Engineer: The target is a dUTP diphosphatase from Mycoplasmatota: MNLTEVFEAQKKLDLAFANSIEKTEFLNIKIKMVIALLVELGEFANEVKLFKYWKKDKSINQISMLEEYADGIHFITSIALKNNITSFDIKPIIKYNDFTLQLAYTYQCFTKLFLHHNKRLIKKAYGVYLGLGEIMNIDRDMICTAYAKKNHKNYERIKNNY

The starting minibinder, 81 residues long, is: NEKEIFLKALKILMKIYGVEEFFEPLEKAIRSGDIDEIMKVFKKMAEKDPDVAVNLAFIVAGFQGDEKTQKELVERAKELQ

Modelled complex:
């Protein structure tokens, strides 16, 4: 999947954040970014009600689901850039066609990023997250659109408070 | 030490989710490696917030490193509902 638009936009956003942050706080960002990634994966999973049989309303709000998915794209793209990934064509990886099993595999891949920030593991984690979205029929154009909306909100947040 | 890094991150996540009160028993259960003890903690947590308990169970399963144990924890996470 060609995500060049996402990566180039994220480079600009990351530079804007770096210019607004004190240098000493920048060193702790790696762990905070993985925590944020896991939180957003949980929020995306909560919007996909299909695996939550205790909920009566199984209808999915597509706008809310795409917003939470785009938040995960933001954090995994920033992690990839901070670790010098230069190929912006990321191959989706589906290990399981079942959402719950692929979600568990996505959690496994993201949790490994607490321990190791290497290009191979980050590209795999990104690919598995794209595969999770593909099970929910989230294609490249939906990702780029949802990311662009979220990227605009992130710039407004920087102007106002950062 | 990989386990210590994970447990520190887990504590931060549990603070964010408002379930830090379960961290000490969960840490002890994780260190024991006993899936039944891990699930006892998550069952109590699910009484407070089942969404959080399921999400954290998936995170703990992802740390296990052993595919058999990971799959068992994921399957048993269905019991949190």
């Amino acid at each position: 999947m060609n995500l060049t638009e996402v990566f180039e936009a994220q480079k600009k956003l990351d530079l804007a954040f770096a210019n607004s942050i004190e240098k000493t706080e920048f060193l702790n960002i790696k762990i905070k970014m993985v925590i944020a990634l896991l939180v957003e994966l949980g929020e995306f999973a909560n919007e996909v009600k299909l695996f939550k049989y205790w909920k009566k309303d199984k209808s999915i709000n597509q706008i809310s689901m795409l917003e939470e998915y785009a938040d995960g794209i933001h954090f995994i793209t920033s992690i990839a850039l901070k670790n010098n990934i230069t190929s912006f064509d990321i191959k989706p990886i589906i290990k399981y066609n079942d959402f719950t099993l692929q979600l568990a595999y996505t959690y496994q891949c993201f949790t490994k990023l607490f321990l190791h920030h290497n290009k191979r593991l980050i590209k795999k984690a990104y690919g598995v997250y794209l595969g999770l979205g593909e099970i929910m029929n989230i294609d490249r154009d939906m990702i780029c659109t949802a990311y662009a909306k979220k990227n605009h909100k992130n710039y407004e947040r920087i102007k106002n408070n950062y | 030490n990989e386990k210590e890094i994970f447990l520190k991150a887990l504590k931060i996540l549990m603070k964010i989710y408002g379930v830090e009160e379960f961290f000490e028993p969960l840490e002890k259960a994780i260190r024991s490696g006993d899936i039944d003890e891990i699930m006892k903690v998550f069952k109590k947590m699910a009484e407070k917030d089942p969404d959080v308990a399921v999400n954290l169970a998936f995170i703990v399963a992802g740390f296990q490193g052993d595919e058999k144990t990971q799959k068992e924890l994921v399957e048993r996470a269905k019991e949190l509902q």

How does it sit?

Analyst: Every structure and binding outcome here is computed, not measured. The binder's helix 1 lies against target I35, T111, F114 and L115. On helix 4, binder F58 packs against target T100, L103, A104 and Y107, while N55 hydrogen-bonds to target N46. Helix 5 meets target A104 and Q108. This design is our first reference, and each trial is compared with the best so far.

Engineer: Say we engineer I to S at position 12 and N to S at position 55. Gain, loss, or no real change?

Analyst: A large predicted loss. On helix 1, serine only grazes target I35, where isoleucine packs. On helix 4, S55 lacks the hydrogen bond to target N46, and binder Q70 also loses its bond to target Q108. Serine may be too short at either site, but the effects can't be separated.

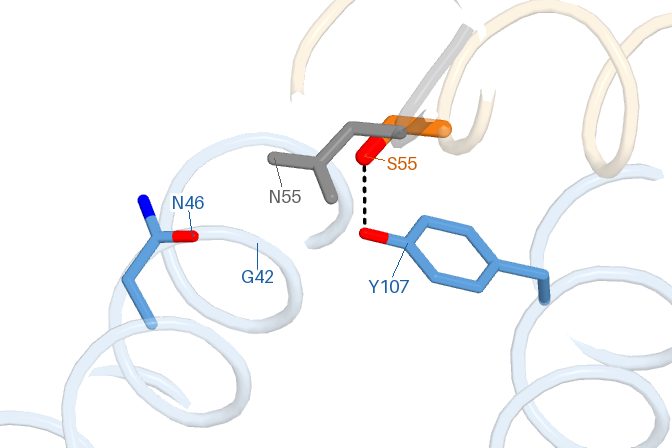
N to S at position 55 near target G42, N46 and Y107, with the old side chain gray, the new orange and target residues blue. Each close-up shows one of several predicted models, with close polar atoms joined by dashes; a bond that most other predictions lack is treated as absent in the text.

Engineer: Suppose F to L at position 6 and F to E at position 58 are introduced. What happens to binding?

Analyst: It would probably weaken greatly, and no reliable complex is predicted. Binder F6 loses the ring that rests on target T111, and F58 becomes a charge facing a largely nonpolar patch. I suspect the latter, though this pair can't establish it.

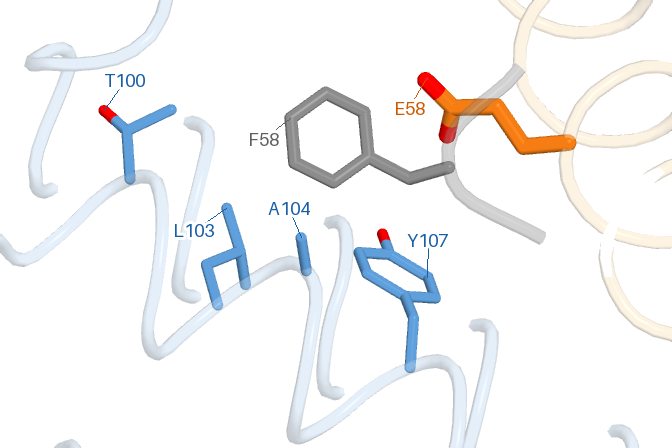
F to E at position 58, with target T100, L103, A104 and Y107.

Engineer: E to S at position 2: keep or toss?

Analyst: Either, as predicted binding is about the same, so the reference stays. Both side chains touch target L115 from the start of helix 1, suggesting that the charge is dispensable.

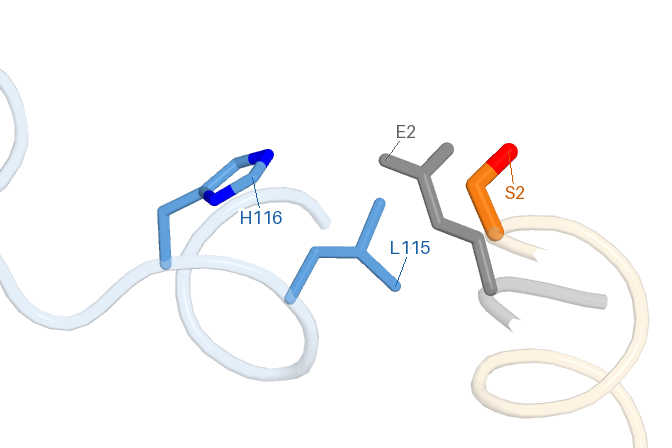
E to S at position 2, with target L115 and H116.

Engineer: Suppose someone swaps in D to Y at position 51 and Q to Y at position 81. An upgrade?

Analyst: No, a predicted downgrade. On helix 4, Y51 gives up aspartate's salt bridges with target K52 and K55 for packing and hydrogen bonds to the backbone of target G42 and E43. At the binder's tail, Y81 rests on target F51 instead of W54. Binder N55 also switches partners, from target N46 to Y107. The new contacts apparently don't repay the old.

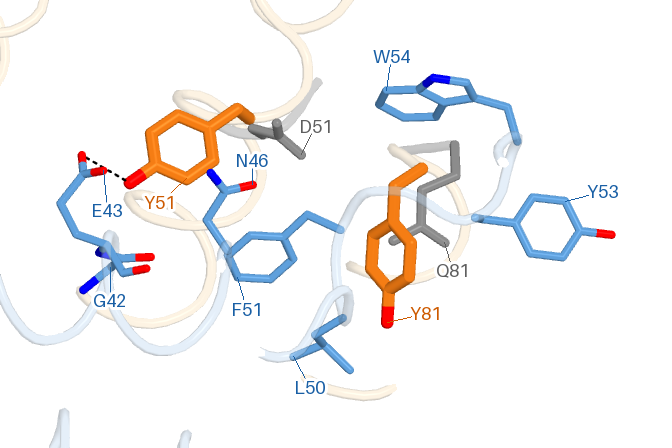
D to Y at position 51 and Q to Y at position 81, with target G42, E43, N46, F51 and W54.

Engineer: Say we put in G to Q at position 62. Gain, loss, or neither?

Analyst: A large predicted loss, with the binder's placement left uncertain. Glycine on helix 4 just brushes target Q108 and T111, so there may be no room for a long side chain.

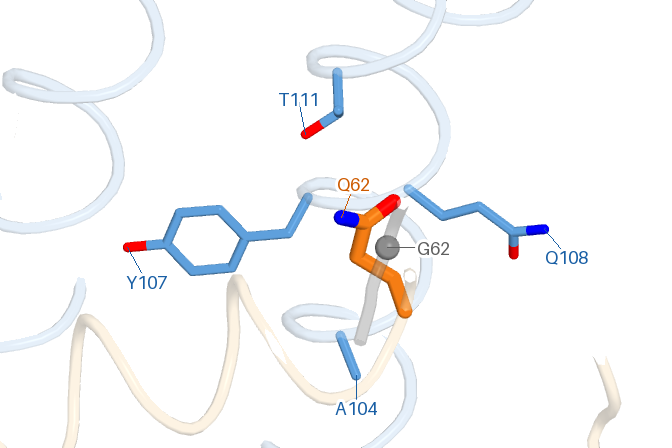
G to Q at position 62, with target A104, Y107, Q108 and T111.

Engineer: What would K to R at position 78 do to binding?

Analyst: Probably very little, and we don't adopt it. On helix 5, lysine skims target Y53, whereas arginine packs on target T100. Binder I5 gains target F114, but Q70 loses its hydrogen bond and V74 its packing, so the changes may cancel.

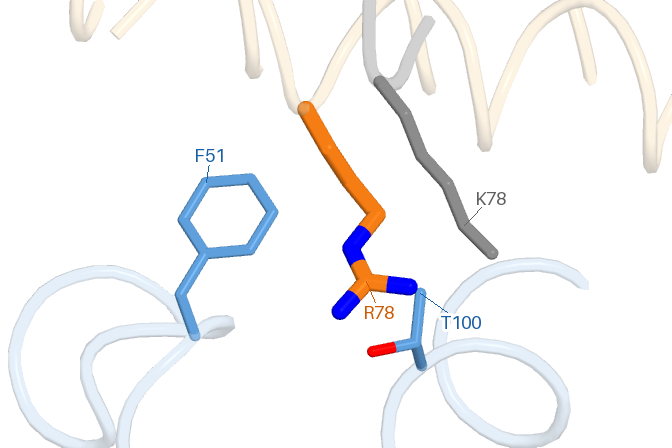
K to R at position 78, with target F51 and T100.

Engineer: I to G at position 16 with F to M at position 58: keep or toss?

Analyst: Toss; predicted binding is far worse, with no dependable pose. Binder I16 hardly reaches target I35, but glycine could destabilize helix 1. Methionine is nonpolar yet lacks the flat ring that F58 lays on the target. Either could be responsible.

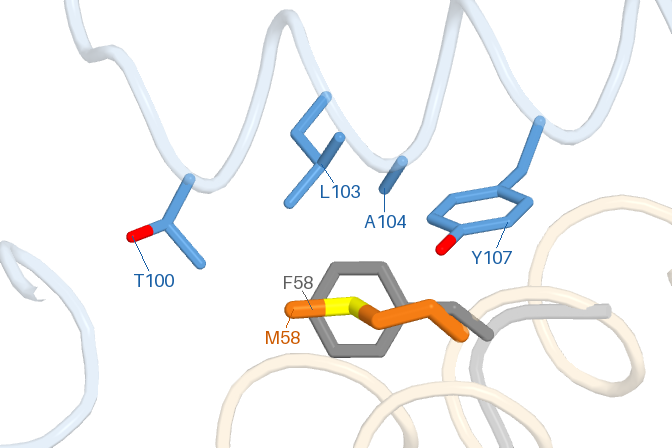
F to M at position 58, with target T100, L103, A104 and Y107.

Engineer: Would Q to R at position 81 be an upgrade?

Analyst: No, a downgrade in the prediction. The terminal glutamine packs on target W54, while arginine finds no lasting partner. The target's nearby lysines might repel it.

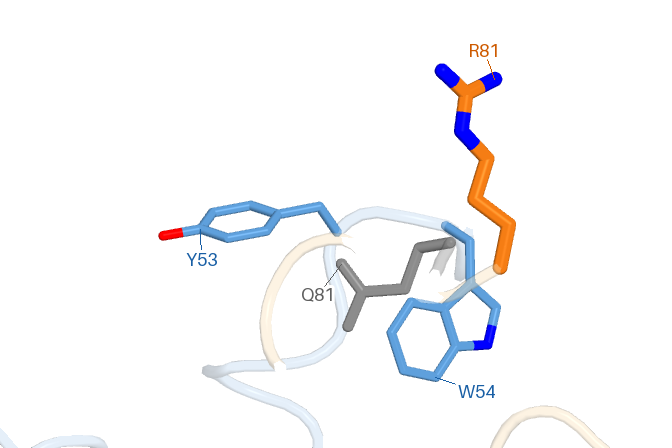
Q to R at position 81, with target Y53 and W54.

Engineer: Say we engineer V to T at position 54 and N to K at position 55. Gain, loss, or no real change?

Analyst: A predicted gain, making this the new reference. On helix 4, position 54 shifts from target W54 to F51. The new lysine still hydrogen-bonds to target N46, and its long chain adds packing on target G42 and F51. Binder D51 also gains target F51 but loses its salt bridge to K52, and binder F58 leaves target T100. Better coverage of target F51 may explain it, though neither replacement can take sole credit.

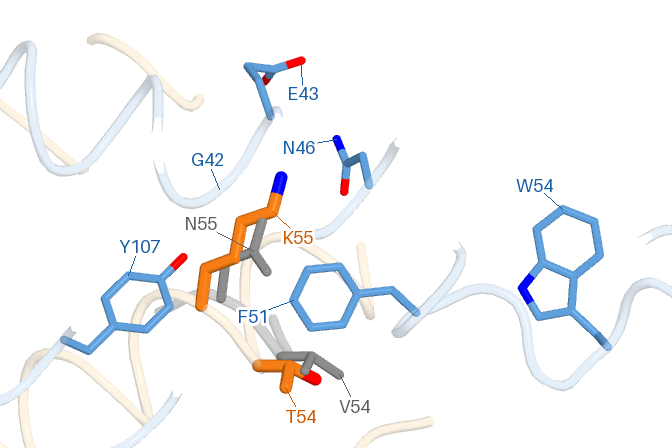
V to T at position 54 and N to K at position 55, with target G42, E43, N46, F51, W54 and Y107.

Engineer: Suppose I to V at position 59 is introduced next. What happens?

Analyst: Binding would likely improve, and this becomes the reference. Valine, on helix 4, keeps target Y107 and lets go of L38. Binder K55 trades its bond to target N46 for a salt bridge with E43, F58 reaches target F51, and E67 hydrogen-bonds to target Y96. Binder F6 and D51 lose packing. The smaller side chain may let the helix settle differently.

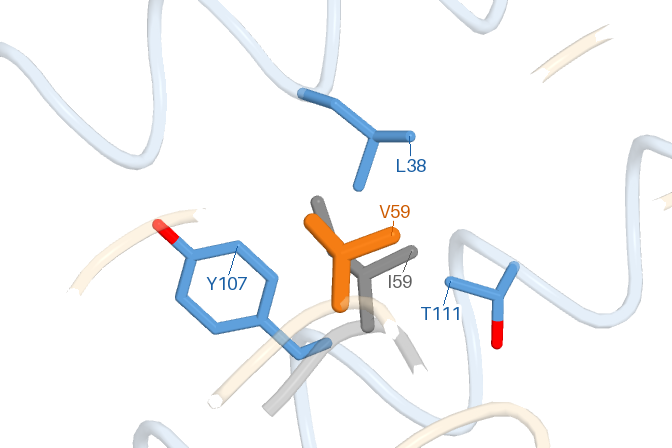
I to V at position 59, with target L38, Y107 and T111.

Engineer: F to Y at position 63: keep or toss?

Analyst: Either; predicted binding hardly moves, so F63 stays. Both rings, on helix 4, merely graze target T111, and the hydroxyl finds no target partner. Binder F58 loses target F51 without evident cost.

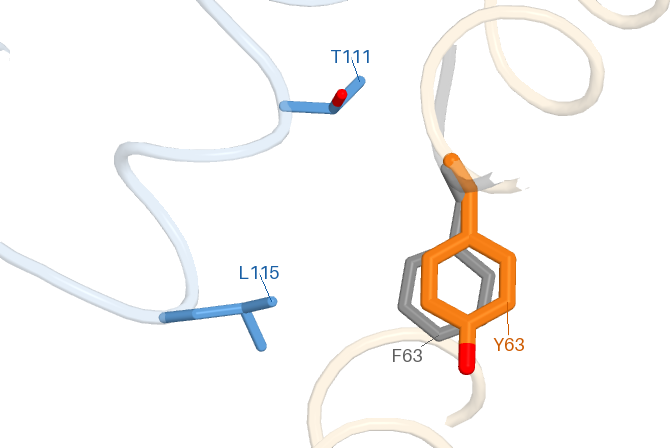
F to Y at position 63, with target T111 and L115.

Engineer: Suppose someone swaps in F to K at position 58. An upgrade?

Analyst: No, a large predicted downgrade, with no trustworthy pose. The ring packs among target F51, T100, L103, A104 and Y107, where a flexible, charged chain is probably a poor fit. This trial isolates position 58, and every variant lacking its ring fares badly.

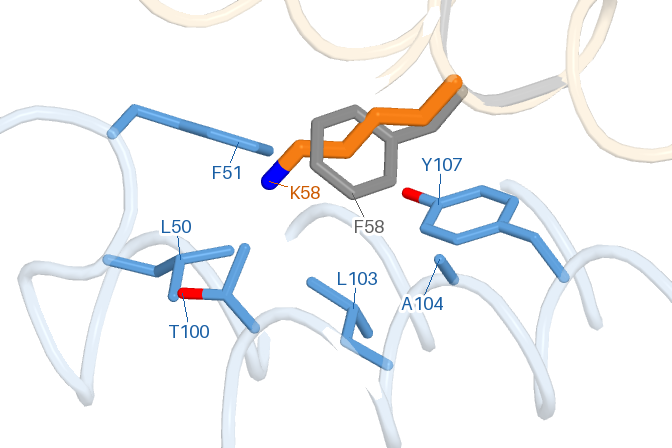
F to K at position 58, laid onto the earlier design's pose, with target F51, T100, L103, A104 and Y107.

Engineer: Say we make K to L at position 55 and Q to N at position 81. Gain, loss, or neither?

Analyst: A large predicted loss. Leucine keeps target G42 and F51 and adds Y107, but cannot pair with target E43. Binder N81 still packs on target W54, while Q70 and K71 lose their holds on target A104 and Y96. Losing the polar tip at 55 is a plausible cause, though it isn't isolated.

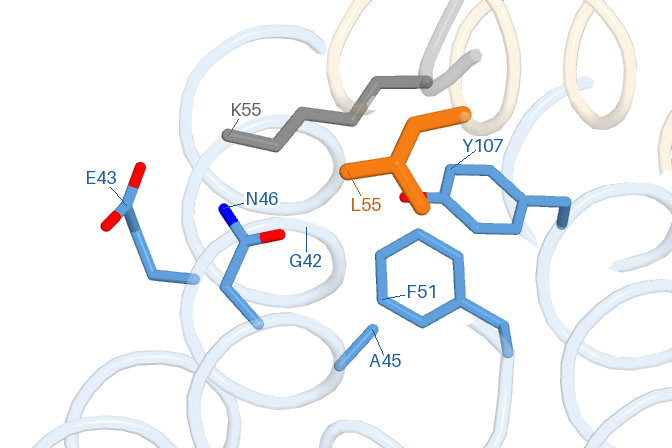
K to L at position 55, with target G42, E43, N46, F51 and Y107.

Engineer: What would happen with V to T at position 74?

Analyst: Binding would probably weaken. Valine on helix 5 packs on target A104, which threonine scarcely touches, perhaps because a hydroxyl suits that nonpolar spot poorly. Binder F58 also loses target F51 and L103, and K55 moves from target E43 to N46.

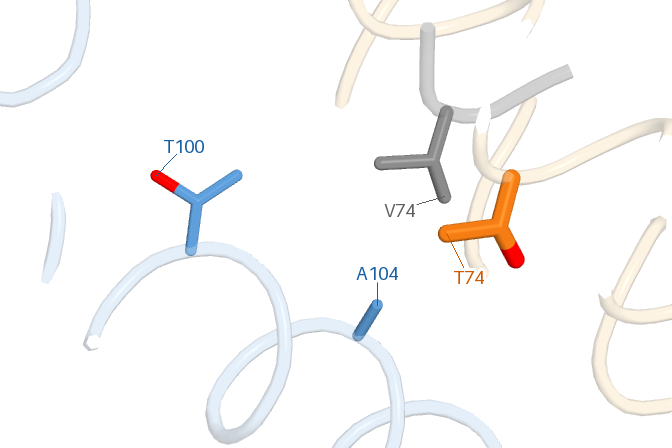
V to T at position 74, with target T100 and A104.

Engineer: F to L at position 6 with A to G at position 9: keep or toss?

Analyst: Either; binding is predicted to be similar, and the reference stands. Binder F6 now only skims target L115, whereas leucine packs on both F114 and L115. Glycine gives up most of alanine's contact with target F114, but binder I5 moves onto it, perhaps compensating.

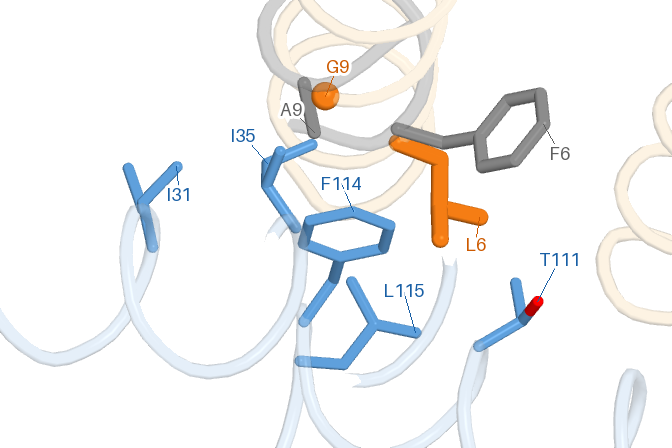
F to L at position 6 and A to G at position 9, with target I35, T111, F114 and L115.

Engineer: And would F to L at position 6 alone be an upgrade?

Analyst: No, the prediction is more of a wash, so we leave it out. Leucine again packs on target F114 and L115. Binder K55 exchanges its salt bridge for hydrogen bonds to target G42 and N46, so that bridge seems replaceable. This tolerance also points toward position 58 as the trouble in the earlier pairing.

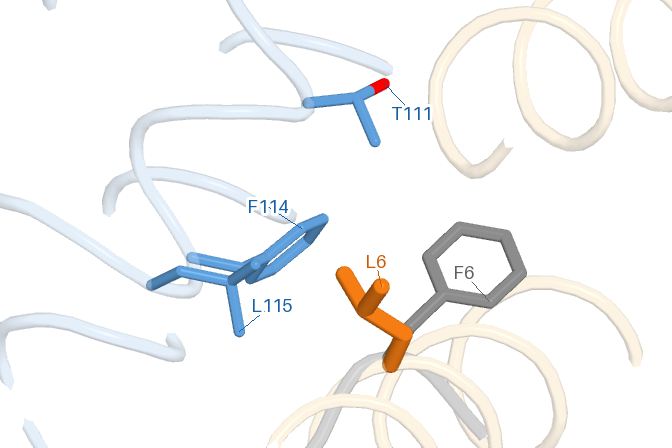
F to L at position 6, with target T111, F114 and L115.

Engineer: Which design comes out best?

Analyst: The one carrying V to T at position 54, N to K at position 55 and I to V at position 59. It is predicted to bind far better than the start, with a confidently modelled interface: NEKEIFLKALKILMKIYGVEEFFEPLEKAIRSGDIDEIMKVFKKMAEKDPDVATKLAFVVAGFQGDEKTQKELVERAKELQ

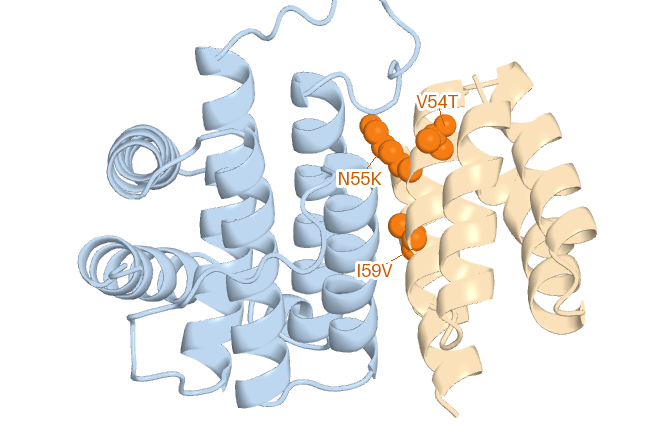
The whole final complex, with the target pale blue, the binder pale orange and side chains differing from the start as orange spheres.

Engineer: So what does this target want from a binder?

Analyst: The predictions favor an interface centered on helix 4. They favor phenylalanine at 58 against the target's L103, A104 and Y107 patch, valine over isoleucine at 59, and glycine at 62 beside target T111. Lysine at 55, accompanied by threonine at 54, covers target F51 while offering a polar tip to target E43 or N46. Nonpolar V74 suits target A104, and Q81 suits target W54. Helix 1 covers target I35, F114 and L115 and tolerates the replacements tried at 2, 6 and 9.

The predictions argue against charge at 58, a long side chain at 62, threonine at 74 and arginine at 81. Shrinking I12 or I16, replacing D51, and serine or leucine at 55 are suspect too, though each appears only in a paired trial.